Mutations in an antibody Fv modelled against a Streptomyces acyl carrier protein

Target, the acyl carrier protein: MQDLDDFVFLVSSEIGIPVTRDNVGASFDELPRWDSMLMLALLVMLERETQRRIAVPDALESTSLLDLYELAVAP

Starting Fv: VH: QVQLVQSGAEVRKPGASTKVSCKASGYTFTDYGMHWVRQAPGQGLEWMGIISTLQDYTTYAQKLQGRVTMTRDTSTSTVYMELSSLRSEDTAVYYCARRLGDKGTSPRAIDYWGQGTLVTVSS VL: QSVLTQPSSVSGTPGQRVTISCSGSSSNIGSSSVNWYQQLPGTAPKLLIYGNNKRPSGVPDRFSGSKSGTSASLAISGLQSEDEADYYCAALDSSDNVVVFGGGTKLTVL

A model of the two together, with the target as the first chain:
């Protein structure tokens, strides 16, 4: 995973959330097919793709997929 | 060891449908989406679409929208591709394929391919 | 009409260097990484290059990739007879989130 376009592709193709660059910043409440049970699958995918563990409390404070992406790629 | 095993060759008449299966093994089935790619005889590769096996969500190539349906059965680790309203130009080898699972850099790099399924459409 | 443009054929002699071009647009090669596939006669494609320039395990280092702007290139140095195959570039089209392939290039080793 090298950039945001990789992230939106992985989320749609593996997690099954219809996300694009245009709506990746939308709140979870506005995303079609989003279910809070998908958070664990998403964190597992991100850890696999970045080799970086996201703390669950930080993930739970996120309001969008973009927030999670920024946590995953932060220095 | 990742394996993708496809159903056998098919012959169909124009206007019919075909449904090709792809059974996956050697990995956690719901961790990866499944691509479908076809190749007409003597022609290049054409991407057909991808299915999320976790949530049964699909993205199709625009040219095939309305004729292609991809589904999966998590209990058998099997993906299906159905193409309807067949035409002679749909004669091709159909491949299921999975991305490279190595860390960090290849979300769209396809590295595991099924053996291919020849679908022949003839009157 | 393939979305990505490749020459239909290229040729070379053993030991030489050949290149295969792949031309796209800002919505595909300009915004996403390029993968290359090798297809030997009668076989499924094989991943040759990913992420513009990275080789999967088992691919010899005489295969290399590069990308500049909306174009990509596959280079094969030390050309060998077993390199005779069809070669495809691929990228994501970010406007509709679909994978696009080049039309393929037949490499002939003389």
């Amino acid at each position: 995973m090298q950039d945001l376009d990789d992230f939106v592709f992985l989320v749609s193709s593996e997690i099954g959330i219809p996300v694009t660059r245009d709506n990746v910043g939308a709140s979870f409440d506005e995303l079609p097919r989003w279910d809070s049970m998908l958070m664990l699958a998403l964190l597992v995918m991100l850890e696999r793709e970045t080799q970086r563990r996201i703390a669950v409390p930080d993930a739970l404070e996120s309001t969008s997929l973009l927030d999670l992406y920024e946590l995953a790629v932060a220095p | 060891q990742v394996q993708l095993v496809q159903s056998g060759a098919e012959v169909r008449k124009p206007g019919a449908s075909t449904k090709v299966s792809c059974k996956a093994s050697g990995y956690t089935f719901t961790d990866y989406g499944m691509h479908w790619v076809r190749q007409a005889p003597g022609q290049g590769l054409e991407w057909m679409g991808i299915i999320s096996t976790l949530q049964d969500y699909t993205t199709y190539a625009q040219k095939l929208q309305g004729r292609v349906t991809m589904t999966r059965d998590t209990s058998t680790s099997t993906v299906y591709m159905e193409l309807s309203s067949l035409r002679s130009e749909d004669t091709a080898v159909y491949y299921c394929a999975r991305r490279l699972g190595d860390k960090g850099t290849s979300p769209r790099a396809i590295d595991y391919w099924g053996q291919g399924t020849l679908v022949t459409v003839s009157s | 009409q393939s979305v990505l443009t490749q020459p239909s054929s290229v040729s070379g002699t053993p030991g030489q260097r050949v290149t295969i071009s792949c031309s796209g647009s800002s919505s595909n090669i300009g915004s996403s990484s390029v993968n290359w596939y090798q297809q030997l006669p009668g076989t499924a494609p094989k991943l040759l290059i990913y992420g513009n320039n990275k080789r999967p395990s088992g691919v010899p280092d005489r295969f290399s990739g590069s990308k500049s702007g909306t174009s990509a290139s596959l280079a094969i140095s030390g050309l060998q007879s077993e390199d005779e195959a069809d070669y495809y570039c691929a990228a994501l089209d970010s406007s509709d989130n679909v994978v696009v392939f080049g039309g393929g290039t037949k490499l002939t080793v003389l």

The site comprised a helical stretch from Asp5 to Ile15, the helical residues Leu38, Arg48 and Glu49, and loop residues including Met1 to Asp3, Gly16, Arg21 and Gln51. Numbering is sequential along each chain. Antibody residues are marked VH or VL, and unmarked residues belong to the target. All structures and binding outcomes were predicted by computation, and none was measured. Each mutant was made from, and compared with, the best design so far, called the parent sequence.

The first mutant had histidine in place of VH Ser52, tryptophan in place of VH Tyr57, serine in place of VH Arg99 and glutamate in place of VL Asn97. It scored far below the parent sequence, with no reliable binding pose. In CDR-H2, VH Ser52 had hydrogen-bonded to the Glu14 backbone and VH Tyr57 had lain against Ser12, Gly16, Pro18 and Arg33. VH Arg99 had formed salt bridges with Glu14 and Glu49, and VL Asn97 a hydrogen bond with Ser12. No single loss could be blamed.

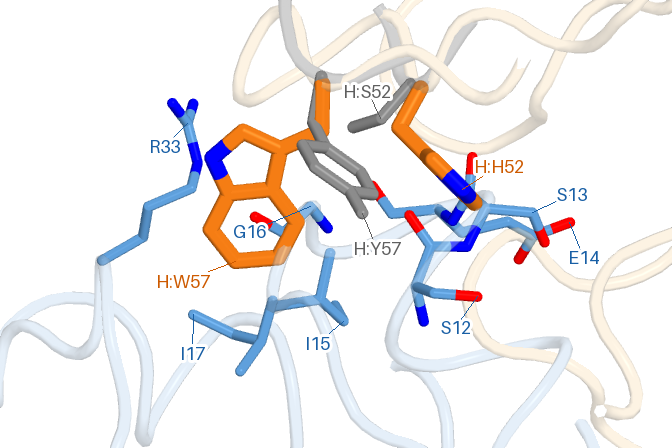
VH Trp57 and VH His52 overlaid on the parent pose near Ser12 to Ile17 and Arg33, with old side chains gray, new ones orange and target residues blue. Dashes in these pictures mark polar contacts in a single prediction; a bond that most other predictions lack is treated as absent in the text.

With glutamate in place of VH Pro107, in CDR-H3, the predicted effect was negative. The proline had rested against Asp6 and Leu10, whereas the glutamate brought a negative charge close to Asp6. Repulsion and lost packing probably both contributed.

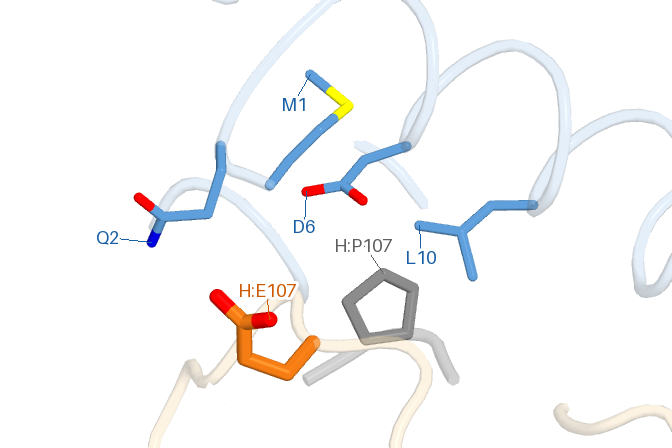
Glutamate in place of VH Pro107, with Met1, Gln2, Asp6 and Leu10.

The next mutant combined glycine in place of VH Leu54, tryptophan in place of VH Arg99, arginine in place of VH Lys103 and arginine in place of VL Leu92. Predicted affinity was much lower, and the Fv could not be placed with confidence. The leucines had supplied nonpolar contacts, VH Leu54 with Ile15 and VL Leu92 with Phe9, while VH Lys103 had touched Gln51. Tryptophan also lacked the charge for salt bridges at VH 99, but the effects were not separable.

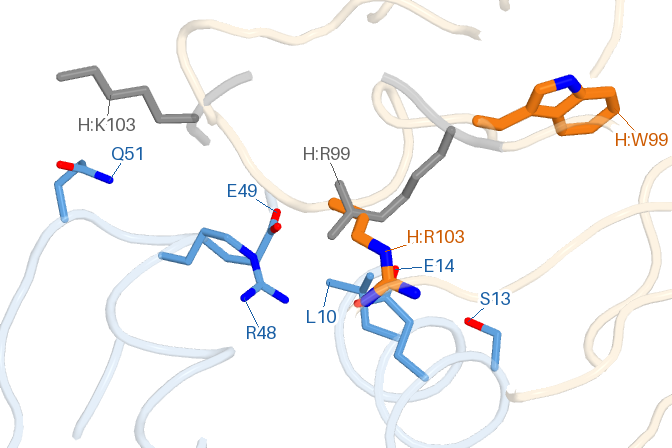
VH Arg103 and VH Trp99 overlaid on the parent pose near Glu14, Arg48, Glu49 and Gln51.

Alanine in place of VH Lys103 scored above the parent sequence and was carried forward. The alanine still packed against Gln51, and VH Pro107 gained contact with Phe9. The lysine had formed no salt bridge, so shedding its long, flexible side chain may have let CDR-H3 settle at little cost.

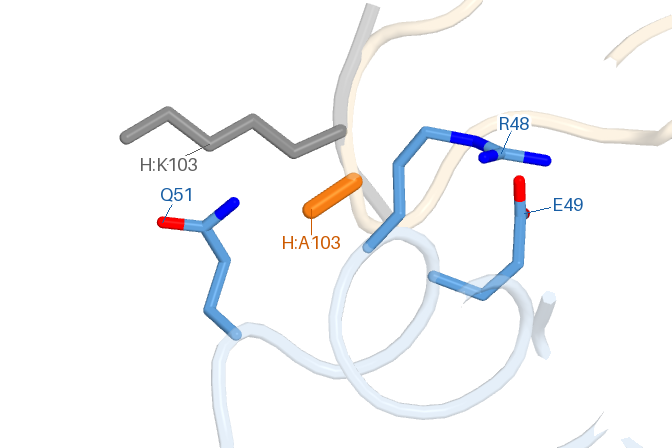
Alanine in place of VH Lys103, with Arg48, Glu49 and Gln51.

Leucine in place of VH Ile51, tyrosine in place of VH Ser52, isoleucine in place of VH Leu54 and threonine in place of VH Ala103 together had a strongly negative predicted effect. No dependable pose emerged. VH Ile51 had only grazed Ser13, and VH Leu54 and VH Ala103 had met Ile15 and Gln51, respectively. VH Ser52 had been hydrogen-bonded to the backbone of Ser13 and Glu14, where a tyrosine ring might not fit, although that mutation was not tested alone.

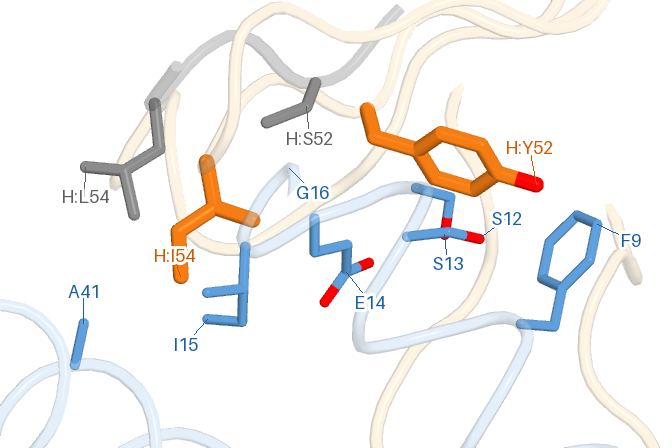
VH Tyr52 and VH Ile54 overlaid on the parent pose near Ser12 to Gly16.

Histidine in place of VL Ser31, in CDR-L1, left predicted affinity about the same, and the parent sequence was kept. The serine had made no consistent contact, and the histidine only brushed Asp5, apparently too lightly to matter.

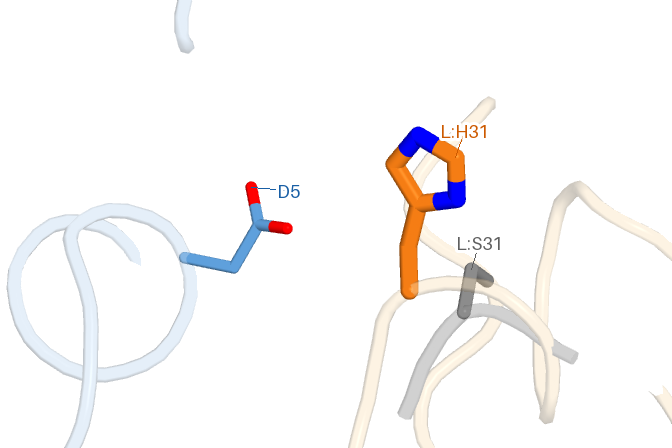
Histidine in place of VL Ser31, with Asp5.

A mutant with aspartate in place of VH Gly33, valine in place of VH Ile50, tyrosine in place of VH Gly104 and isoleucine in place of VH Thr105 scored far below the parent sequence. Its pose was uncertain. VH Gly33 had sat at the edge of Ser13 and Glu14, and VH Gly104 beside Met1, Gln2 and Glu49, so new side chains may have crowded either spot. VH Ile50 had packed against Phe9 and Ser13, and VH Thr105 had shared a backbone hydrogen bond with Met1.

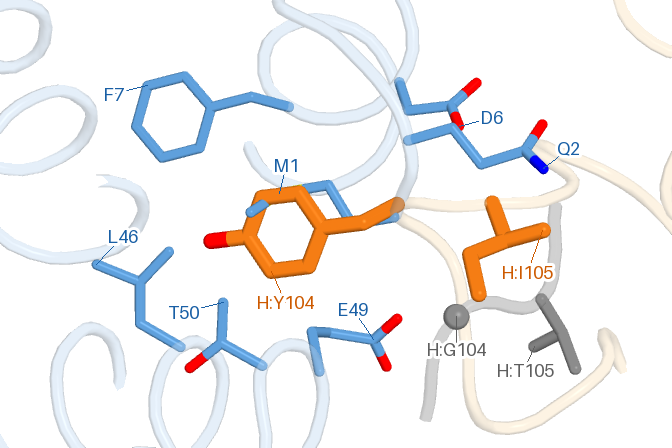
VH Tyr104 and VH Ile105 overlaid on the parent pose near Met1, Gln2, Asp6 and Glu49.

With phenylalanine in place of VH Leu54, leucine in place of VH Asp56, isoleucine in place of VH Arg108 and glutamate in place of VL Ser33, predicted affinity was lower. The pose shifted. VH Ile108 kept the arginine's contact with Phe9 but could not replace its salt bridge to Asp6, and VH Phe54 gave up packing on Ile15 for a glancing contact with Glu14. VH 56 lost its faint contact with Arg33, while VL 33 remained marginal to Gln2. New packing elsewhere on Phe9, Glu14 and Ile15 apparently did not offset these changes and weakened contact with Arg48 and Ser13.

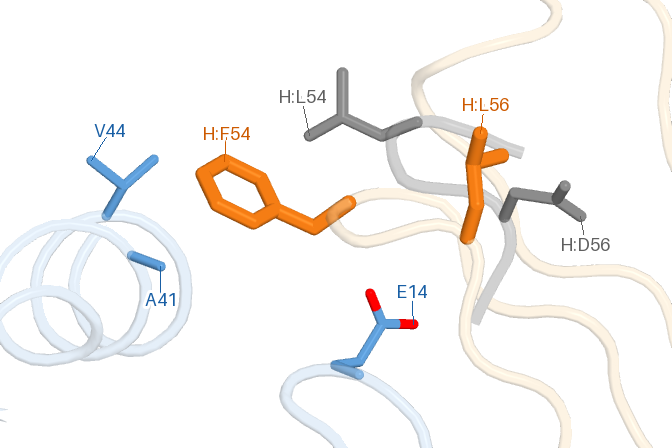
VH Phe54 and VH Leu56 near Glu14, Ala41 and Val44, with the parent Fv overlaid on the new pose.

Asparagine in place of VH Arg99, as a lone mutation, had a strongly negative predicted effect and left no credible pose. The arginine had packed against Leu10 and paired with Glu14 and Glu49, despite lying near the positive Arg48. A short, neutral amide presumably offered neither the reach nor the charge to serve these acids.

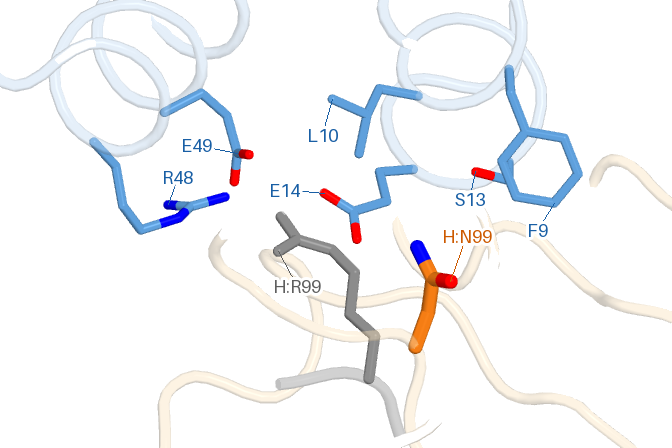
VH Asn99 overlaid on the parent pose near Leu10, Glu14, Arg48 and Glu49.

Another mutant carried glutamate in place of VH Tyr57, proline in place of VH Gly101, arginine in place of VH Ala103 and serine in place of VH Thr105. It scored far below the parent sequence, and its placement was unresolved. The aromatic ring against Ser12, Gly16, Pro18 and Arg33 was gone, and a long cation returned to the position facing Gln51. Proline may have distorted CDR-H3 where glycine had skirted Arg48 and Glu49, while serine could in principle have kept the backbone bond to Met1.

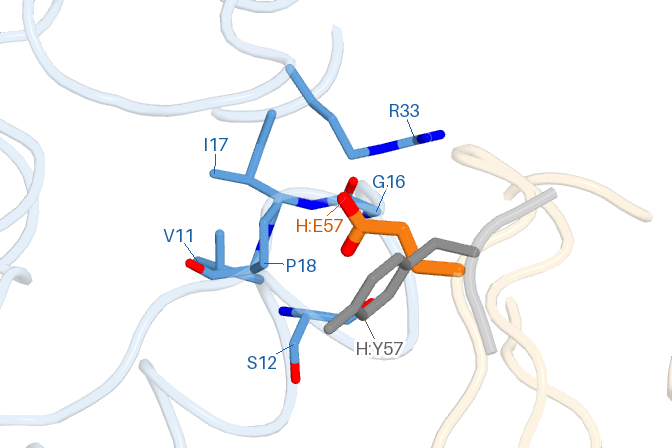
VH Glu57 overlaid on the parent pose near Ser12, Gly16, Pro18 and Arg33.

Predicted affinity was much lower with only aspartate in place of VH Ser52, and no pose was well defined. The serine had nestled against Glu14 and hydrogen-bonded to its backbone. Aspartate is larger, cannot donate a side-chain hydrogen bond when ionized, and would face another acid, suggesting that this position suited a small, neutral donor.

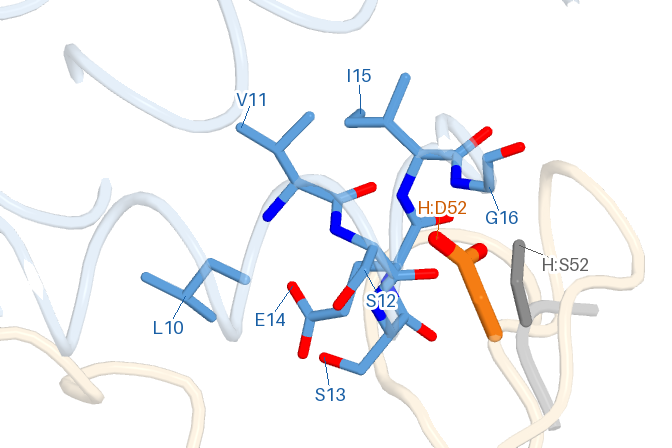
VH Asp52 overlaid on the parent pose near Ser13, Glu14 and Ile15.

Proline in place of VH Ile51, glutamate in place of VH Leu54, threonine in place of VH Arg99 and valine in place of VH Ser106 jointly scored far below the parent sequence. The model gave no trustworthy complex. VH Ile51 and VH Ser106 had only skimmed Ser13 and Asp6, respectively. The other mutations introduced an acid where leucine had met Ile15 and removed the cation serving Glu14 and Glu49.

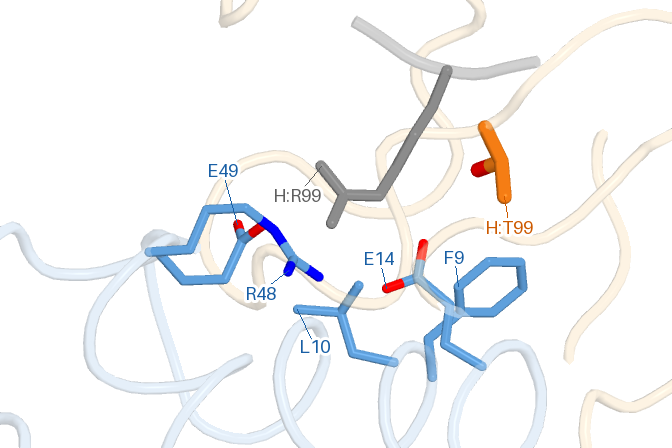
VH Thr99 overlaid on the parent pose near Leu10, Glu14, Arg48 and Glu49.

For threonine in place of VH Arg99 alone, the predicted effect was strongly negative. A pose was retained, but the threonine scarcely reached Glu14, and the arginine's salt bridges and Leu10 packing were lost. The salt bridge from VH Asp31 to Arg48 also disappeared, so the arginine may have helped seat CDR-H1 as well.

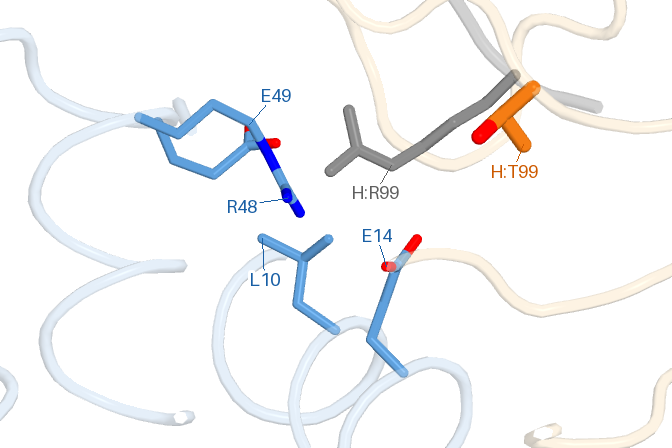
Threonine in place of VH Arg99, with Leu10, Glu14, Arg48 and Glu49.

Methionine in place of VH Gln55 gave higher predicted affinity, and this mutant became the parent sequence. The glutamine had hydrogen-bonded to the Ile15 backbone and, through its own backbone, to Arg33, and had packed against Leu38. Methionine touched Glu14, Ile15 and Leu38 only lightly, so its own contacts did not explain the gain. Elsewhere, some packing on Arg48, Ile15 and Ser12 was lost, while hydrogen bonds formed from VH Ser106 to Asp6, VL Lys54 to Gln2 and VL Asn97 to Ser12. The benefit may have come from this redistribution.

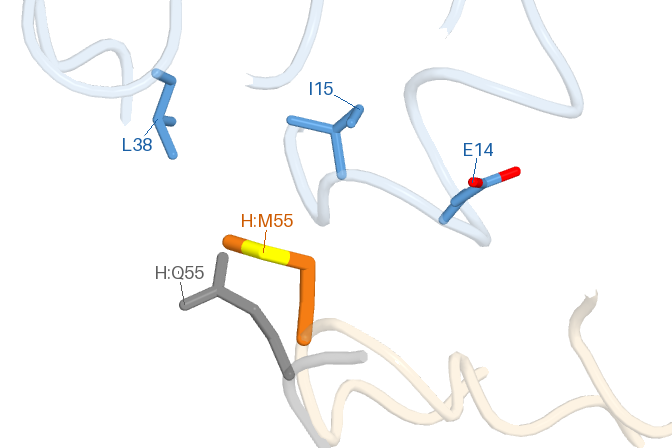
Methionine in place of VH Gln55 near Glu14, Ile15 and Leu38, with the parent Fv overlaid on the new pose.

With tyrosine in place of VH Asp31, asparagine in place of VH Tyr57, serine in place of VH Thr105 and histidine in place of VL Ser31, the predicted effect was positive. All four were carried forward. VH Tyr31 traded the salt bridge with Arg48 for packing and kept the backbone hydrogen bond. VH Asn57 stayed against Gly16 and exchanged a hydrogen bond with Arg33 for bonds to the backbone of Ser12 and Ser13. VH Ser105 preserved the backbone bond to Met1, and VH Met55 now packed against Glu14. VL His31, neutral when tried earlier, hydrogen-bonded to Asp5 and packed against Arg21, both of which the serine had merely grazed. The gain could not be assigned to one mutation.

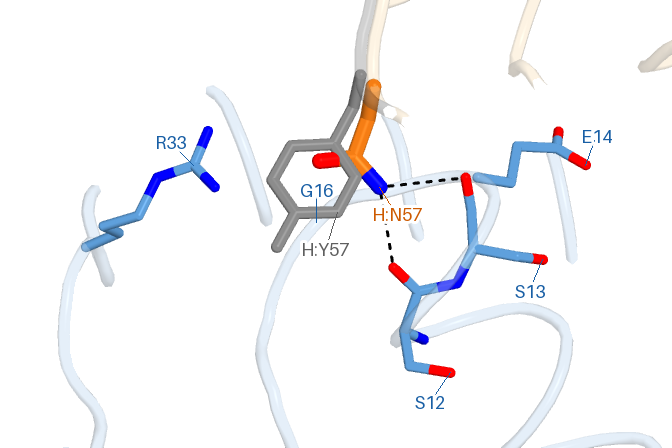
Asparagine in place of VH Tyr57, with Ser12, Ser13, Gly16 and Arg33.

A mutant with glutamine in place of VH Ser52, aspartate in place of VH Met55, lysine in place of VH Pro107 and methionine in place of VL Ser32 scored far below the parent sequence. No convincing pose was found. VH Ser52 and VH Met55 had both packed against Glu14, which might have been crowded by glutamine or repelled by aspartate. VH Pro107 had fitted against Asp6, Phe9 and Leu10, and the VL Ser32 backbone had hydrogen-bonded to Asp5.

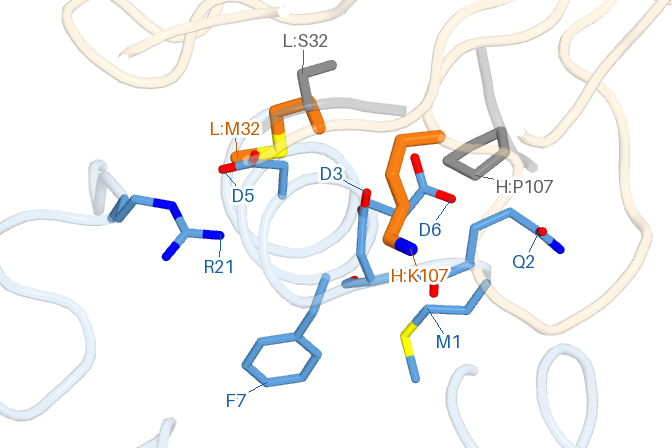
VH Lys107 and VL Met32 overlaid on the parent pose near Gln2, Asp3, Asp5 and Asp6.

The best design overall carried VH Tyr31, VH Met55, VH Asn57, VH Ala103, VH Ser105 and VL His31. Its predicted affinity was much higher than that of the starting Fv, and its interface was modelled with confidence.

Final Fv: VH: QVQLVQSGAEVRKPGASTKVSCKASGYTFTYYGMHWVRQAPGQGLEWMGIISTLMDNTTYAQKLQGRVTMTRDTSTSTVYMELSSLRSEDTAVYYCARRLGDAGSSPRAIDYWGQGTLVTVSS VL: QSVLTQPSSVSGTPGQRVTISCSGSSSNIGHSSVNWYQQLPGTAPKLLIYGNNKRPSGVPDRFSGSKSGTSASLAISGLQSEDEADYYCAALDSSDNVVVFGGGTKLTVL

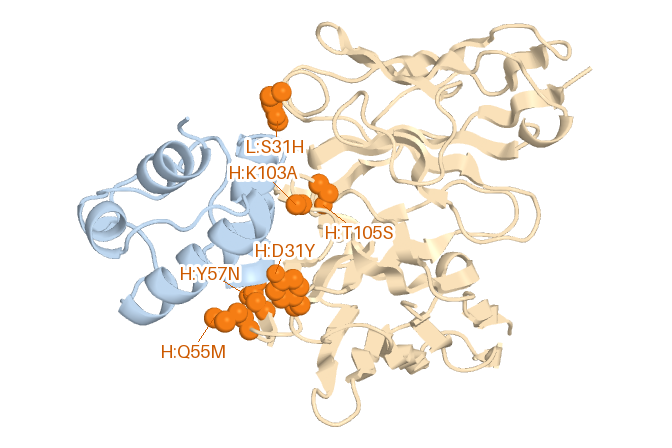
The final complex, with the target pale blue, the Fv pale orange and side chains that differ from the start as orange spheres.

The predictions favored a long cation at VH 99, which paired with Glu49 in the final model, a small hydroxyl residue at VH 52 beside Glu14, and proline at VH 107 against Asp6, Phe9 and Leu10. Single mutants supported these choices, along with alanine over lysine at VH 103 and methionine over glutamine at VH 55. Phe9 was enclosed by largely nonpolar contacts from VH His35, VH Trp47, VH Ile50, VL Leu92 and VL Val99, while VH Arg108 both packed against it and paired with Asp6. Around this core, the best model had hydrogen-bonding groups at VH 57, VH 106, VL 31, VL 33, VL 54 and VL 97, and an aromatic ring at VH 31 against Arg48, though their individual value was not established. The predictions argued most clearly against short, neutral residues at VH 99 and acids facing Glu14 or Asp6 from VH 52 or VH 107. Bulk at VH 52 or at the closely approaching CDR glycines was also disfavored, but only on the evidence of combined mutations.